# Fitting an antibody to a four-helix bundle

How can one binder suit both oily and charged side chains? This site on a bacterial four-helix bundle protein mixes leucines and isoleucines with lysines, arginines and glutamates. Covering nonpolar surface is generally favorable, but taking water away from a charge is costly without a partner to replace it.

Target: MQDFTRLVIWQRSHLLTLNIYRISKKFPKVESMALTYQIGKAAYSIPTNIAGGCERKTTPQLKSFLNIAAGSAAELHYQLILFKDLLYLPRAISEELIQEILEIKK

Starting antibody Fv: VH: QITLKESGPTLVKPTQTLTLTCTFSGFSLDTFFVSISWIRQPPGKALEWLALIDRNDQKHNNPSLKSRLTVTKDTSKNQVVLTMTNMDPVDTATYYCARQDLLLDDFYWGQGTLVTVSS VL: DIQMTQSPSSLSTSVGDRVTITCRASQGINIFLAWYQQKPGKAPKLLIYEASSLKSGVASRFSGSGSGTDFTFTISSLQPEDVATYFCQQNSEYELTFGQGTKLEIK

Every structure and outcome here is computed, with no experimental confirmation. Binder residues carry HC (heavy chain) or LC (light chain), and unprefixed residues belong to the target. Numbering runs sequentially along each chain. Each mutant is made from, and compared with, the parent: the best design so far.

## 1. HC Leu104Glu

Problem: HC Leu104Glu and the parent bind about equally. True or false?

Solution: True, by prediction. Neither side chain at this CDR-H3 position contacts the target steadily, and HC Leu102 loses its backbone hydrogen bond to Lys26. The parent stays.

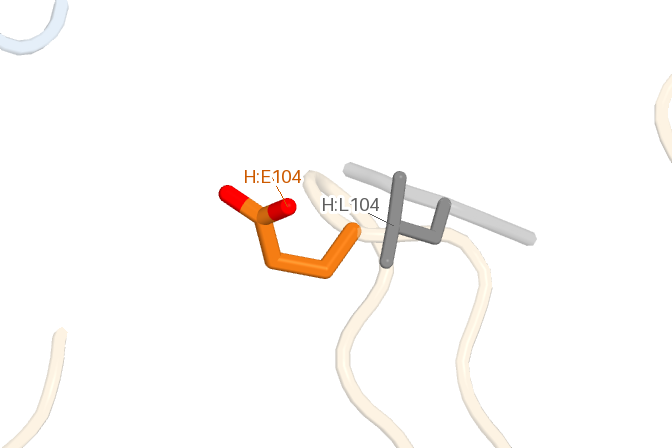
HC Leu104Glu, with the old side chain gray and the new orange; target residues, blue in close-ups, are too distant to appear. Only one of the repeated predictions is pictured each time, with dashes for its possible hydrogen bonds; the text follows the consensus of the predictions, so the two can differ.

## 2. LC Asn30Ser

Problem: Should LC Asn30Ser keep, gain or lose binding?

Solution: It is expected to keep it. Serine, also small and polar, preserves the hydrogen bond to the Leu87 backbone, although HC Leu102 loses its bond to Lys26. The parent stays.

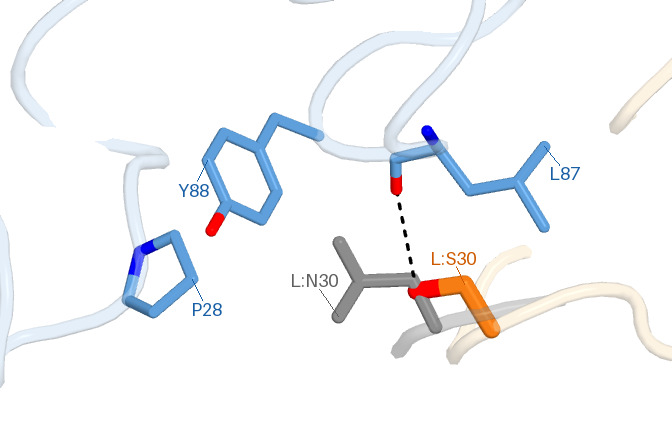
LC Asn30Ser with target Pro28, Leu87 and Tyr88.

## 3. LC Tyr94Trp

Problem: Is the LC Tyr94Trp mutant a weaker or stronger partner?

Solution: Neither, as modelled. Both rings lie against Arg91, Ala92 and Glu95. Tryptophan adds a hydrogen bond to Glu95, while HC Leu102 loses one to Lys26. Tyrosine stays.

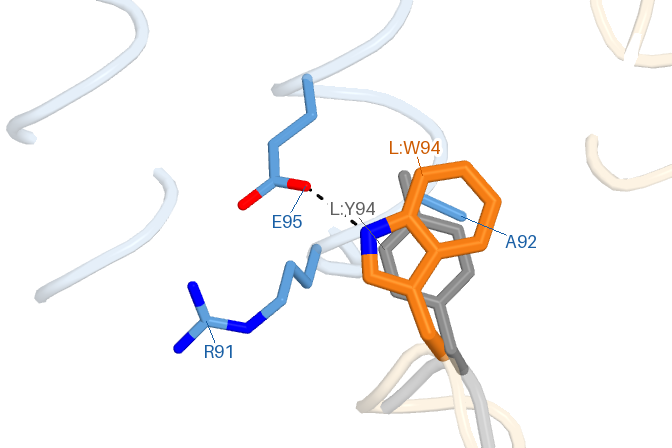
LC Tyr94Trp with target Arg91, Ala92 and Glu95.

## 4. LC Glu93Thr

Problem: Tighter or looser binding after LC Glu93Thr?

Solution: Looser, by prediction. This CDR-L3 glutamate rests against Arg91 and forms a salt bridge with it. Short, neutral threonine only grazes the arginine, which probably explains the loss. Glutamate stays.

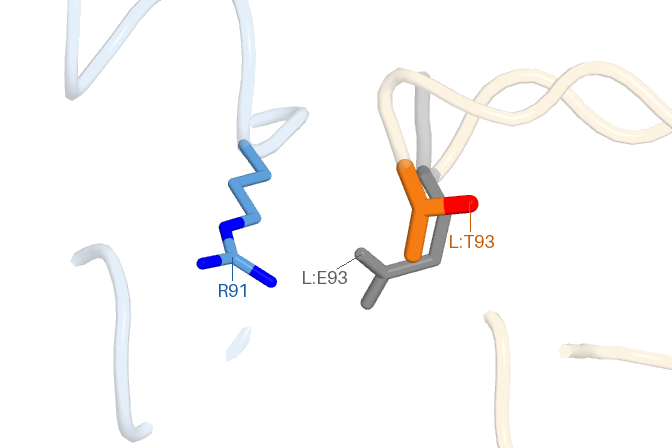
LC Glu93Thr with target Arg91.

## 5. HC Leu102Trp

Problem: Does HC Leu102Trp reduce affinity?

Solution: No, predicted affinity increases. Tryptophan covers Ala92 and Ile93 as leucine does, without the backbone hydrogen bond to Lys26. Neighboring HC Leu103 gains packing against Lys26 and Ile93, so the larger ring may seat CDR-H3 better. This mutant becomes the parent.

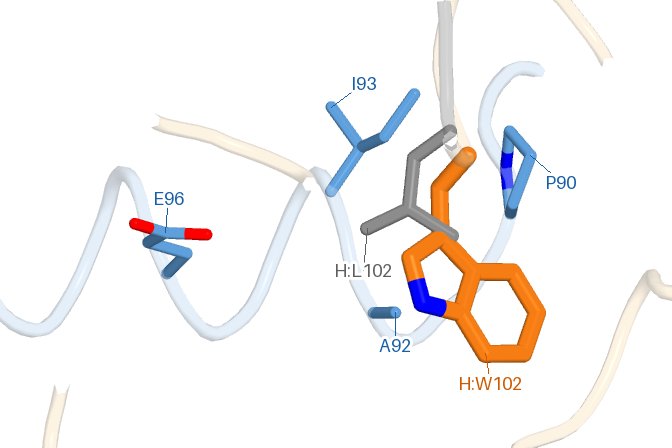
HC Leu102Trp with target Pro90, Ala92, Ile93 and Glu96.

## 6. HC Phe32Trp + LC Tyr94Pro

Problem: HC Phe32Trp + LC Tyr94Pro binds about as well as the parent. True or false?

Solution: False; it is predicted to bind better. In CDR-H1, tryptophan keeps phenylalanine's contacts with Leu15, Asn19, Glu96 and Glu100 and adds Leu16 and Leu97. Proline retains only Arg91, and HC Trp102 reaches Pro90. Extra nonpolar burial plausibly helps, though this pair cannot separate the changes. Both carry forward.

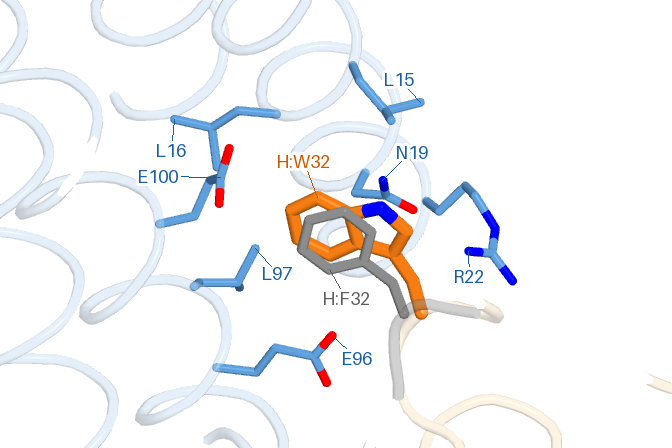
HC Phe32Trp with target residues including Leu15, Leu16 and Leu97.

## 7. HC Arg55Glu

Problem: Should HC Arg55Glu keep, gain or lose binding?

Solution: It is expected to lose binding. A salt bridge from CDR-H2 to Glu96 gives way to two neighboring negative charges, which presumably repel. HC Trp102 also leaves Pro90. Arginine stays.

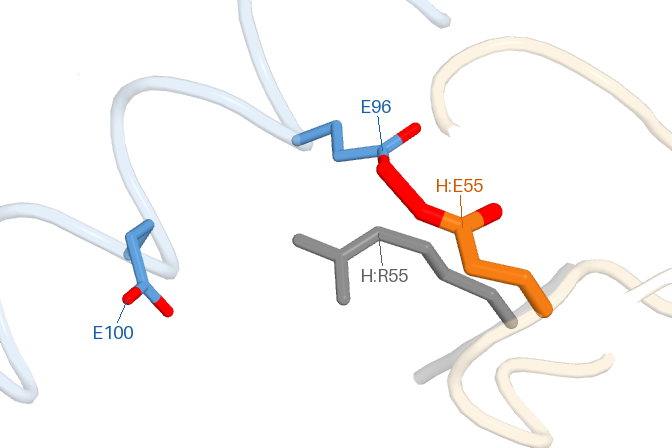
HC Arg55Glu with target Glu96 and Glu100.

## 8. HC Phe33Thr + HC Leu103Val

Problem: Is HC Phe33Thr + HC Leu103Val a weaker or stronger partner?

Solution: Far weaker, as modelled. Phenylalanine spans Asn19, Ile23, Ile93, Glu96 and Leu97, with a backbone hydrogen bond to Glu96; threonine reaches only Ile93. Valine loses leucine's packing and backbone bond with Lys26. Either smaller side chain could leave a gap. The parent stays.

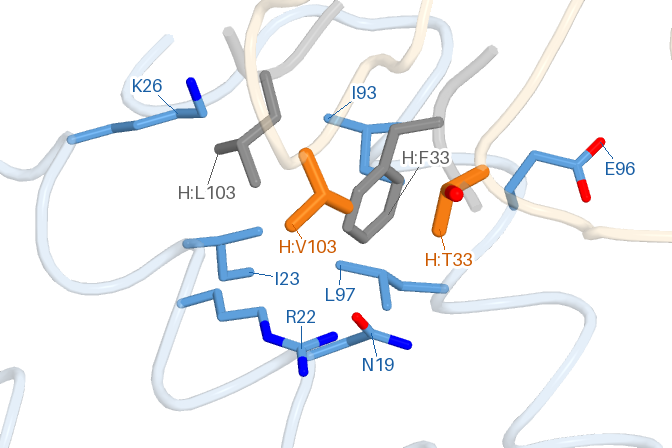
HC Phe33Thr + HC Leu103Val with target residues including Ile23, Lys26 and Ile93.

## 9. HC Phe33Ser + LC Glu93Asp

Problem: Tighter or looser after HC Phe33Ser + LC Glu93Asp?

Solution: Far looser, by prediction. Serine merely brushes Ile93 and Glu96, and HC Trp32 loses Leu16. Aspartate keeps the Arg91 salt bridge without the packing. The missing ring is the likelier cause, but is not tested alone. Neither change is kept.

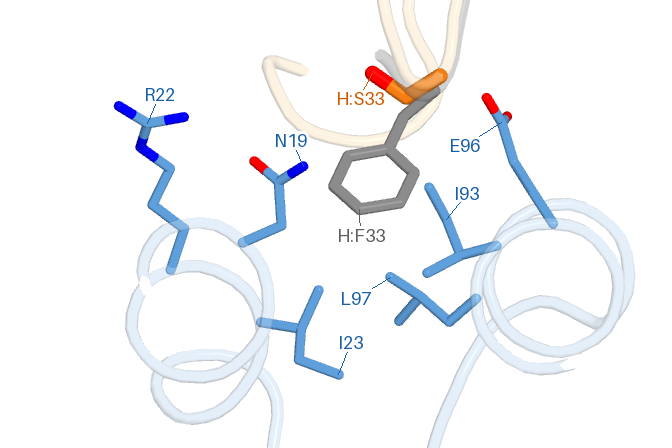
HC Phe33Ser with target residues including Ile23, Ile93 and Leu97.

## 10. LC Gly28Ile + LC Ser92Thr

Problem: Does LC Gly28Ile + LC Ser92Thr reduce affinity?

Solution: No, computed affinity holds steady. Isoleucine adds packing against Leu87 without evident benefit. Threonine preserves serine's hydrogen bond with Arg91, which joins two backbones and needs no side-chain atoms. The parent stays.

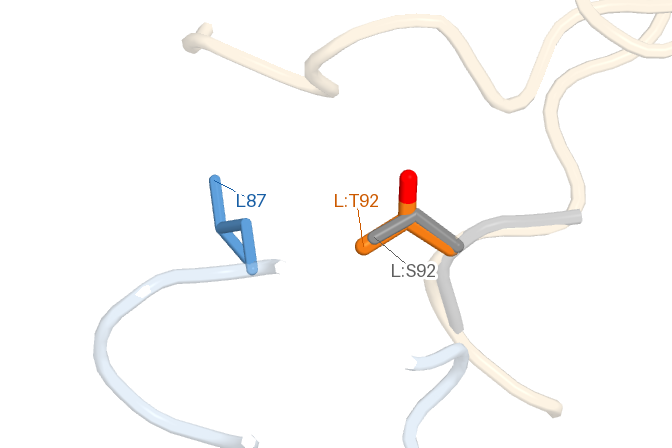
LC Ser92Thr, with target Leu87 drawn.

## 11. HC Asn56Pro + HC Leu104Glu

Problem: HC Asn56Pro + HC Leu104Glu and the parent bind about equally. True or false?

Solution: False; predicted binding improves. Proline settles against Glu96, which asparagine scarcely reaches, and glutamate forms a salt bridge with Lys25. HC His60 gains a hydrogen bond to Glu95, HC Trp102 a backbone bond to Lys26, and HC Leu103 contact with Lys25. Since HC Leu104Glu alone makes little difference in mutant 1, any benefit from it may depend on its surroundings. Both changes carry forward.

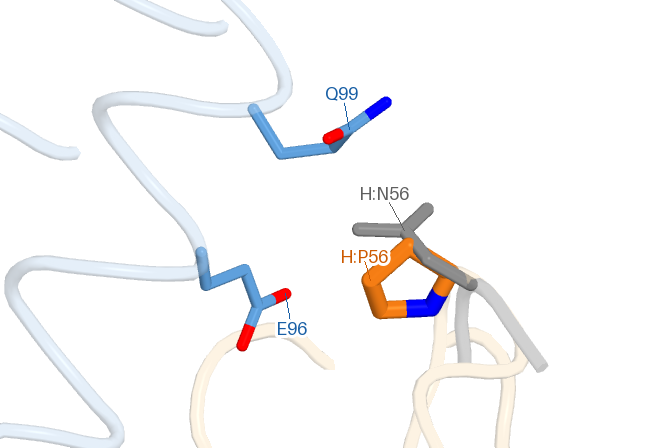
HC Asn56Pro with target Glu96 and Gln99.

## 12. HC Trp102Leu + LC Asn30Glu

Problem: Should HC Trp102Leu + LC Asn30Glu keep, gain or lose binding?

Solution: A large loss is expected. Leucine holds Ile93 but gives up Pro90, Ala92 and the Lys26 bond. Glutamate touches Leu87 without asparagine's hydrogen bond, and HC Glu104 switches from Lys25 to Arg22. Both changes may contribute, and neither is kept.

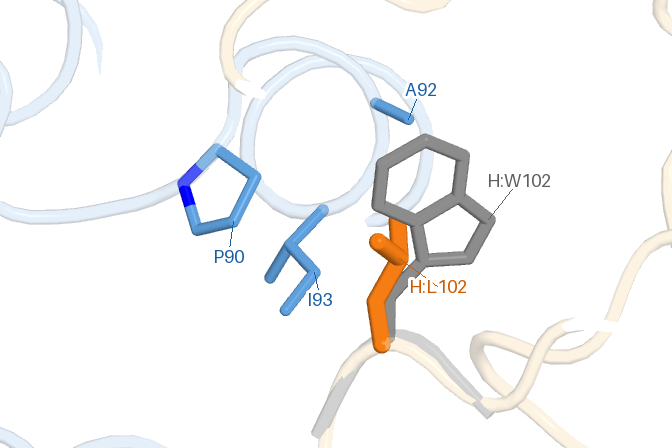
HC Trp102Leu with target Pro90, Ala92 and Ile93.

## 13. HC Trp102Leu

Problem: Does HC Trp102Leu alone make a weaker or stronger partner?

Solution: Weaker, as modelled. Leucine again retains only Ile93, supporting a preference for the broad ring. The drop is smaller than in mutant 12, suggesting that LC Asn30Glu adds a cost there. Tryptophan stays.

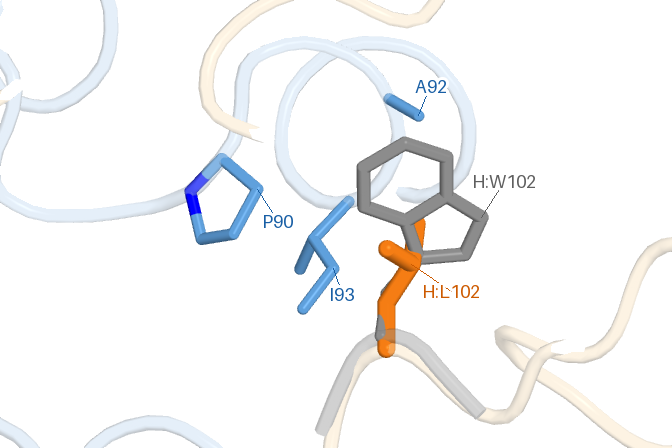
HC Trp102Leu alone, with target Pro90, Ala92 and Ile93.

## 14. HC Phe33Asp + LC Phe32Glu

Problem: Tighter or looser after HC Phe33Asp + LC Phe32Glu?

Solution: Far looser, by prediction. The mutant cannot be placed reliably, so its contacts are unknown. In the parent, HC Phe33 covers Ile23, Ile93 and Leu97, while LC Phe32 covers Tyr88, Leu89 and Pro90. Acids probably suit such nonpolar patches poorly. Both rings stay.

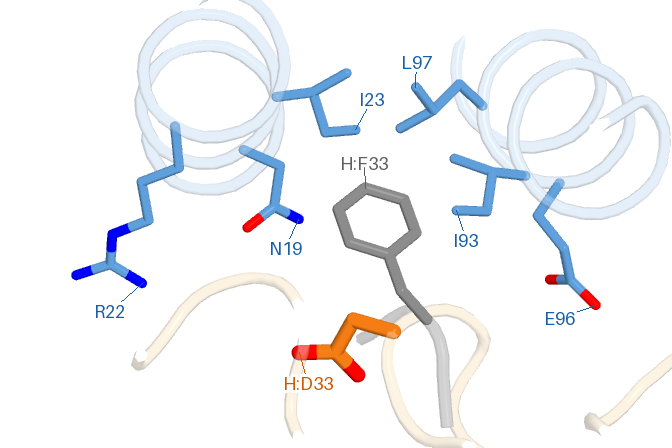
HC Phe33Asp with target residues including Ile23, Ile93 and Glu96.

## 15. HC Glu104Ile + LC Pro94Leu

Problem: Does HC Glu104Ile + LC Pro94Leu reduce affinity?

Solution: Yes, predicted affinity decreases. Leucine adds contact with Ala92, but isoleucine finds no steady partner. The Lys25 salt bridge disappears, along with hydrogen bonds from HC His60 and HC Trp102. These losses may outweigh the added packing. The parent stays.

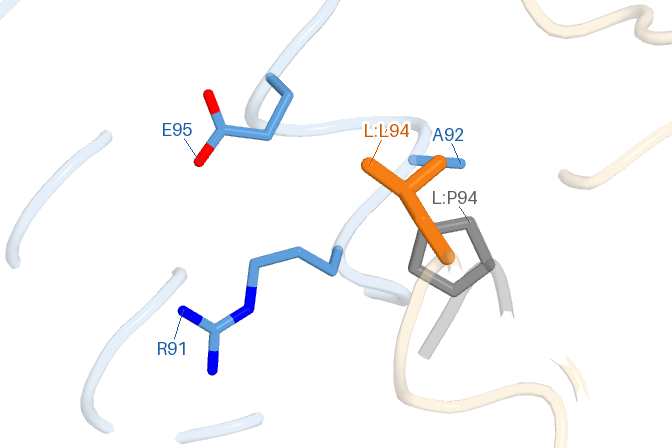
LC Pro94Leu with target Arg91, Ala92 and Glu95.

## 16. HC Leu103Asp

Problem: HC Leu103Asp and the parent bind about equally. True or false?

Solution: False; modelled binding is worse. Aspartate gains a salt bridge with Arg22 and a backbone bond to Lys26, but abandons Ile23 and Ile93, and HC Glu104 loses Lys25. The new charge pair apparently cannot compensate. Leucine stays.

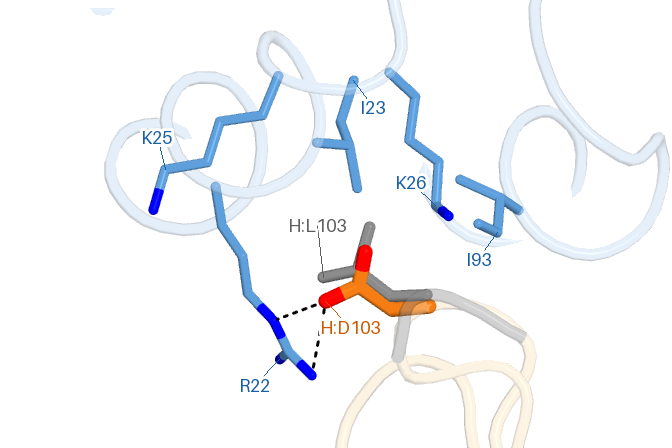
HC Leu103Asp with target residues including Arg22, Ile23 and Ile93.

## 17. LC Pro94Tyr

Problem: Should LC Pro94Tyr keep, gain or lose binding?

Solution: It is expected to keep it. Tyrosine recovers Ala92 and Glu95, while other contacts lapse, including the salt bridge from LC Glu95 to target Arg91. This tolerance points to HC Phe32Trp as the likelier source of mutant 6's gain. Proline stays.

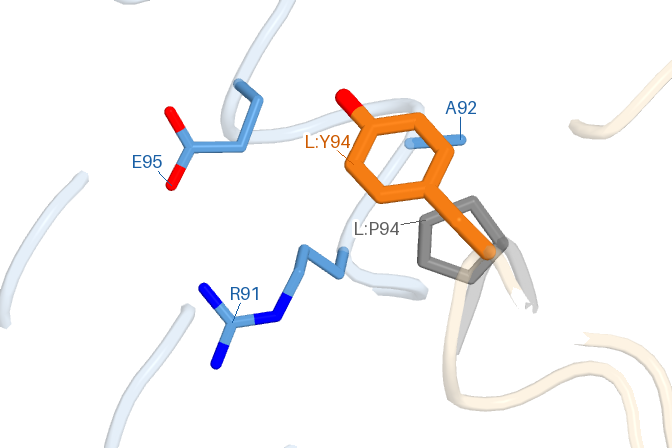
LC Pro94Tyr with target Arg91, Ala92 and Glu95.

## 18. HC Leu103Met + HC Glu104His

Problem: Is HC Leu103Met + HC Glu104His a weaker or stronger partner?

Solution: Weaker, by prediction. Methionine gains a backbone bond to Lys26 but loses Lys25 and Ile93. Histidine only skims Arg22 and forfeits the Lys25 salt bridge. Either loss could matter. The parent stays.

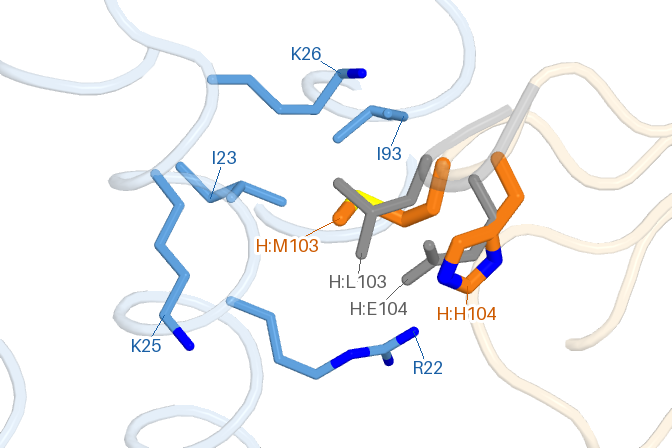
HC Leu103Met + HC Glu104His with target residues including Arg22, Lys25 and Ile93.

## What the target wants from a binder

Mutant 11 is the best overall, with predicted binding far better than the start. It carries HC Phe32Trp + HC Asn56Pro + HC Leu102Trp + HC Leu104Glu + LC Tyr94Pro.

Final design: VH: QITLKESGPTLVKPTQTLTLTCTFSGFSLDTWFVSISWIRQPPGKALEWLALIDRPDQKHNNPSLKSRLTVTKDTSKNQVVLTMTNMDPVDTATYYCARQDWLEDDFYWGQGTLVTVSS VL: DIQMTQSPSSLSTSVGDRVTITCRASQGINIFLAWYQQKPGKAPKLLIYEASSLKSGVASRFSGSGSGTDFTFTISSLQPEDVATYFCQQNSEPELTFGQGTKLEIK

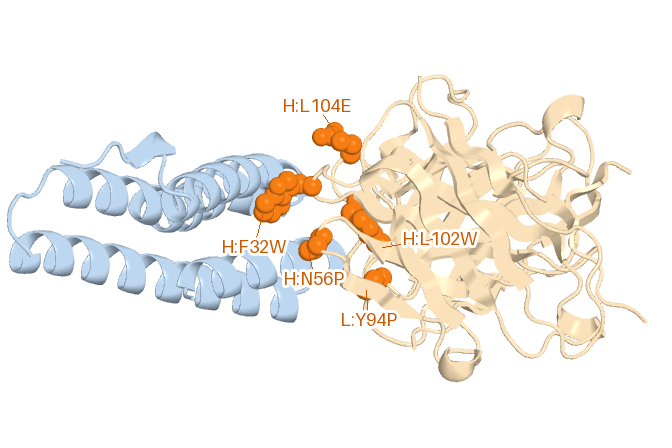
The final complex, with the target pale blue, the binder pale orange and side chains that differ from the start as orange spheres.

The predictions favor large nonpolar side chains over the helices: HC Trp32 on Leu15, Leu16 and Leu97, HC Phe33 and HC Leu103 on Ile23 and Ile93, and HC Trp102 across Pro90, Ala92 and Ile93. LC Phe32 covers the adjoining loop, though it is never changed alone.

Around this core, they favor complementary charges: HC Arg55 for Glu96, LC Glu93 for Arg91 and, less certainly, HC Glu104 for Lys25, which arrives together with HC Pro56. A small hydrogen-bonding residue suits LC position 30, while LC position 94 accepts tyrosine, tryptophan or proline.

They disfavor shrinking the core side chains, replacing them with acids, reversing the charge of HC Arg55 or removing that of LC Glu93. An added contact is not enough to improve predicted binding, so weigh it against what the change displaces.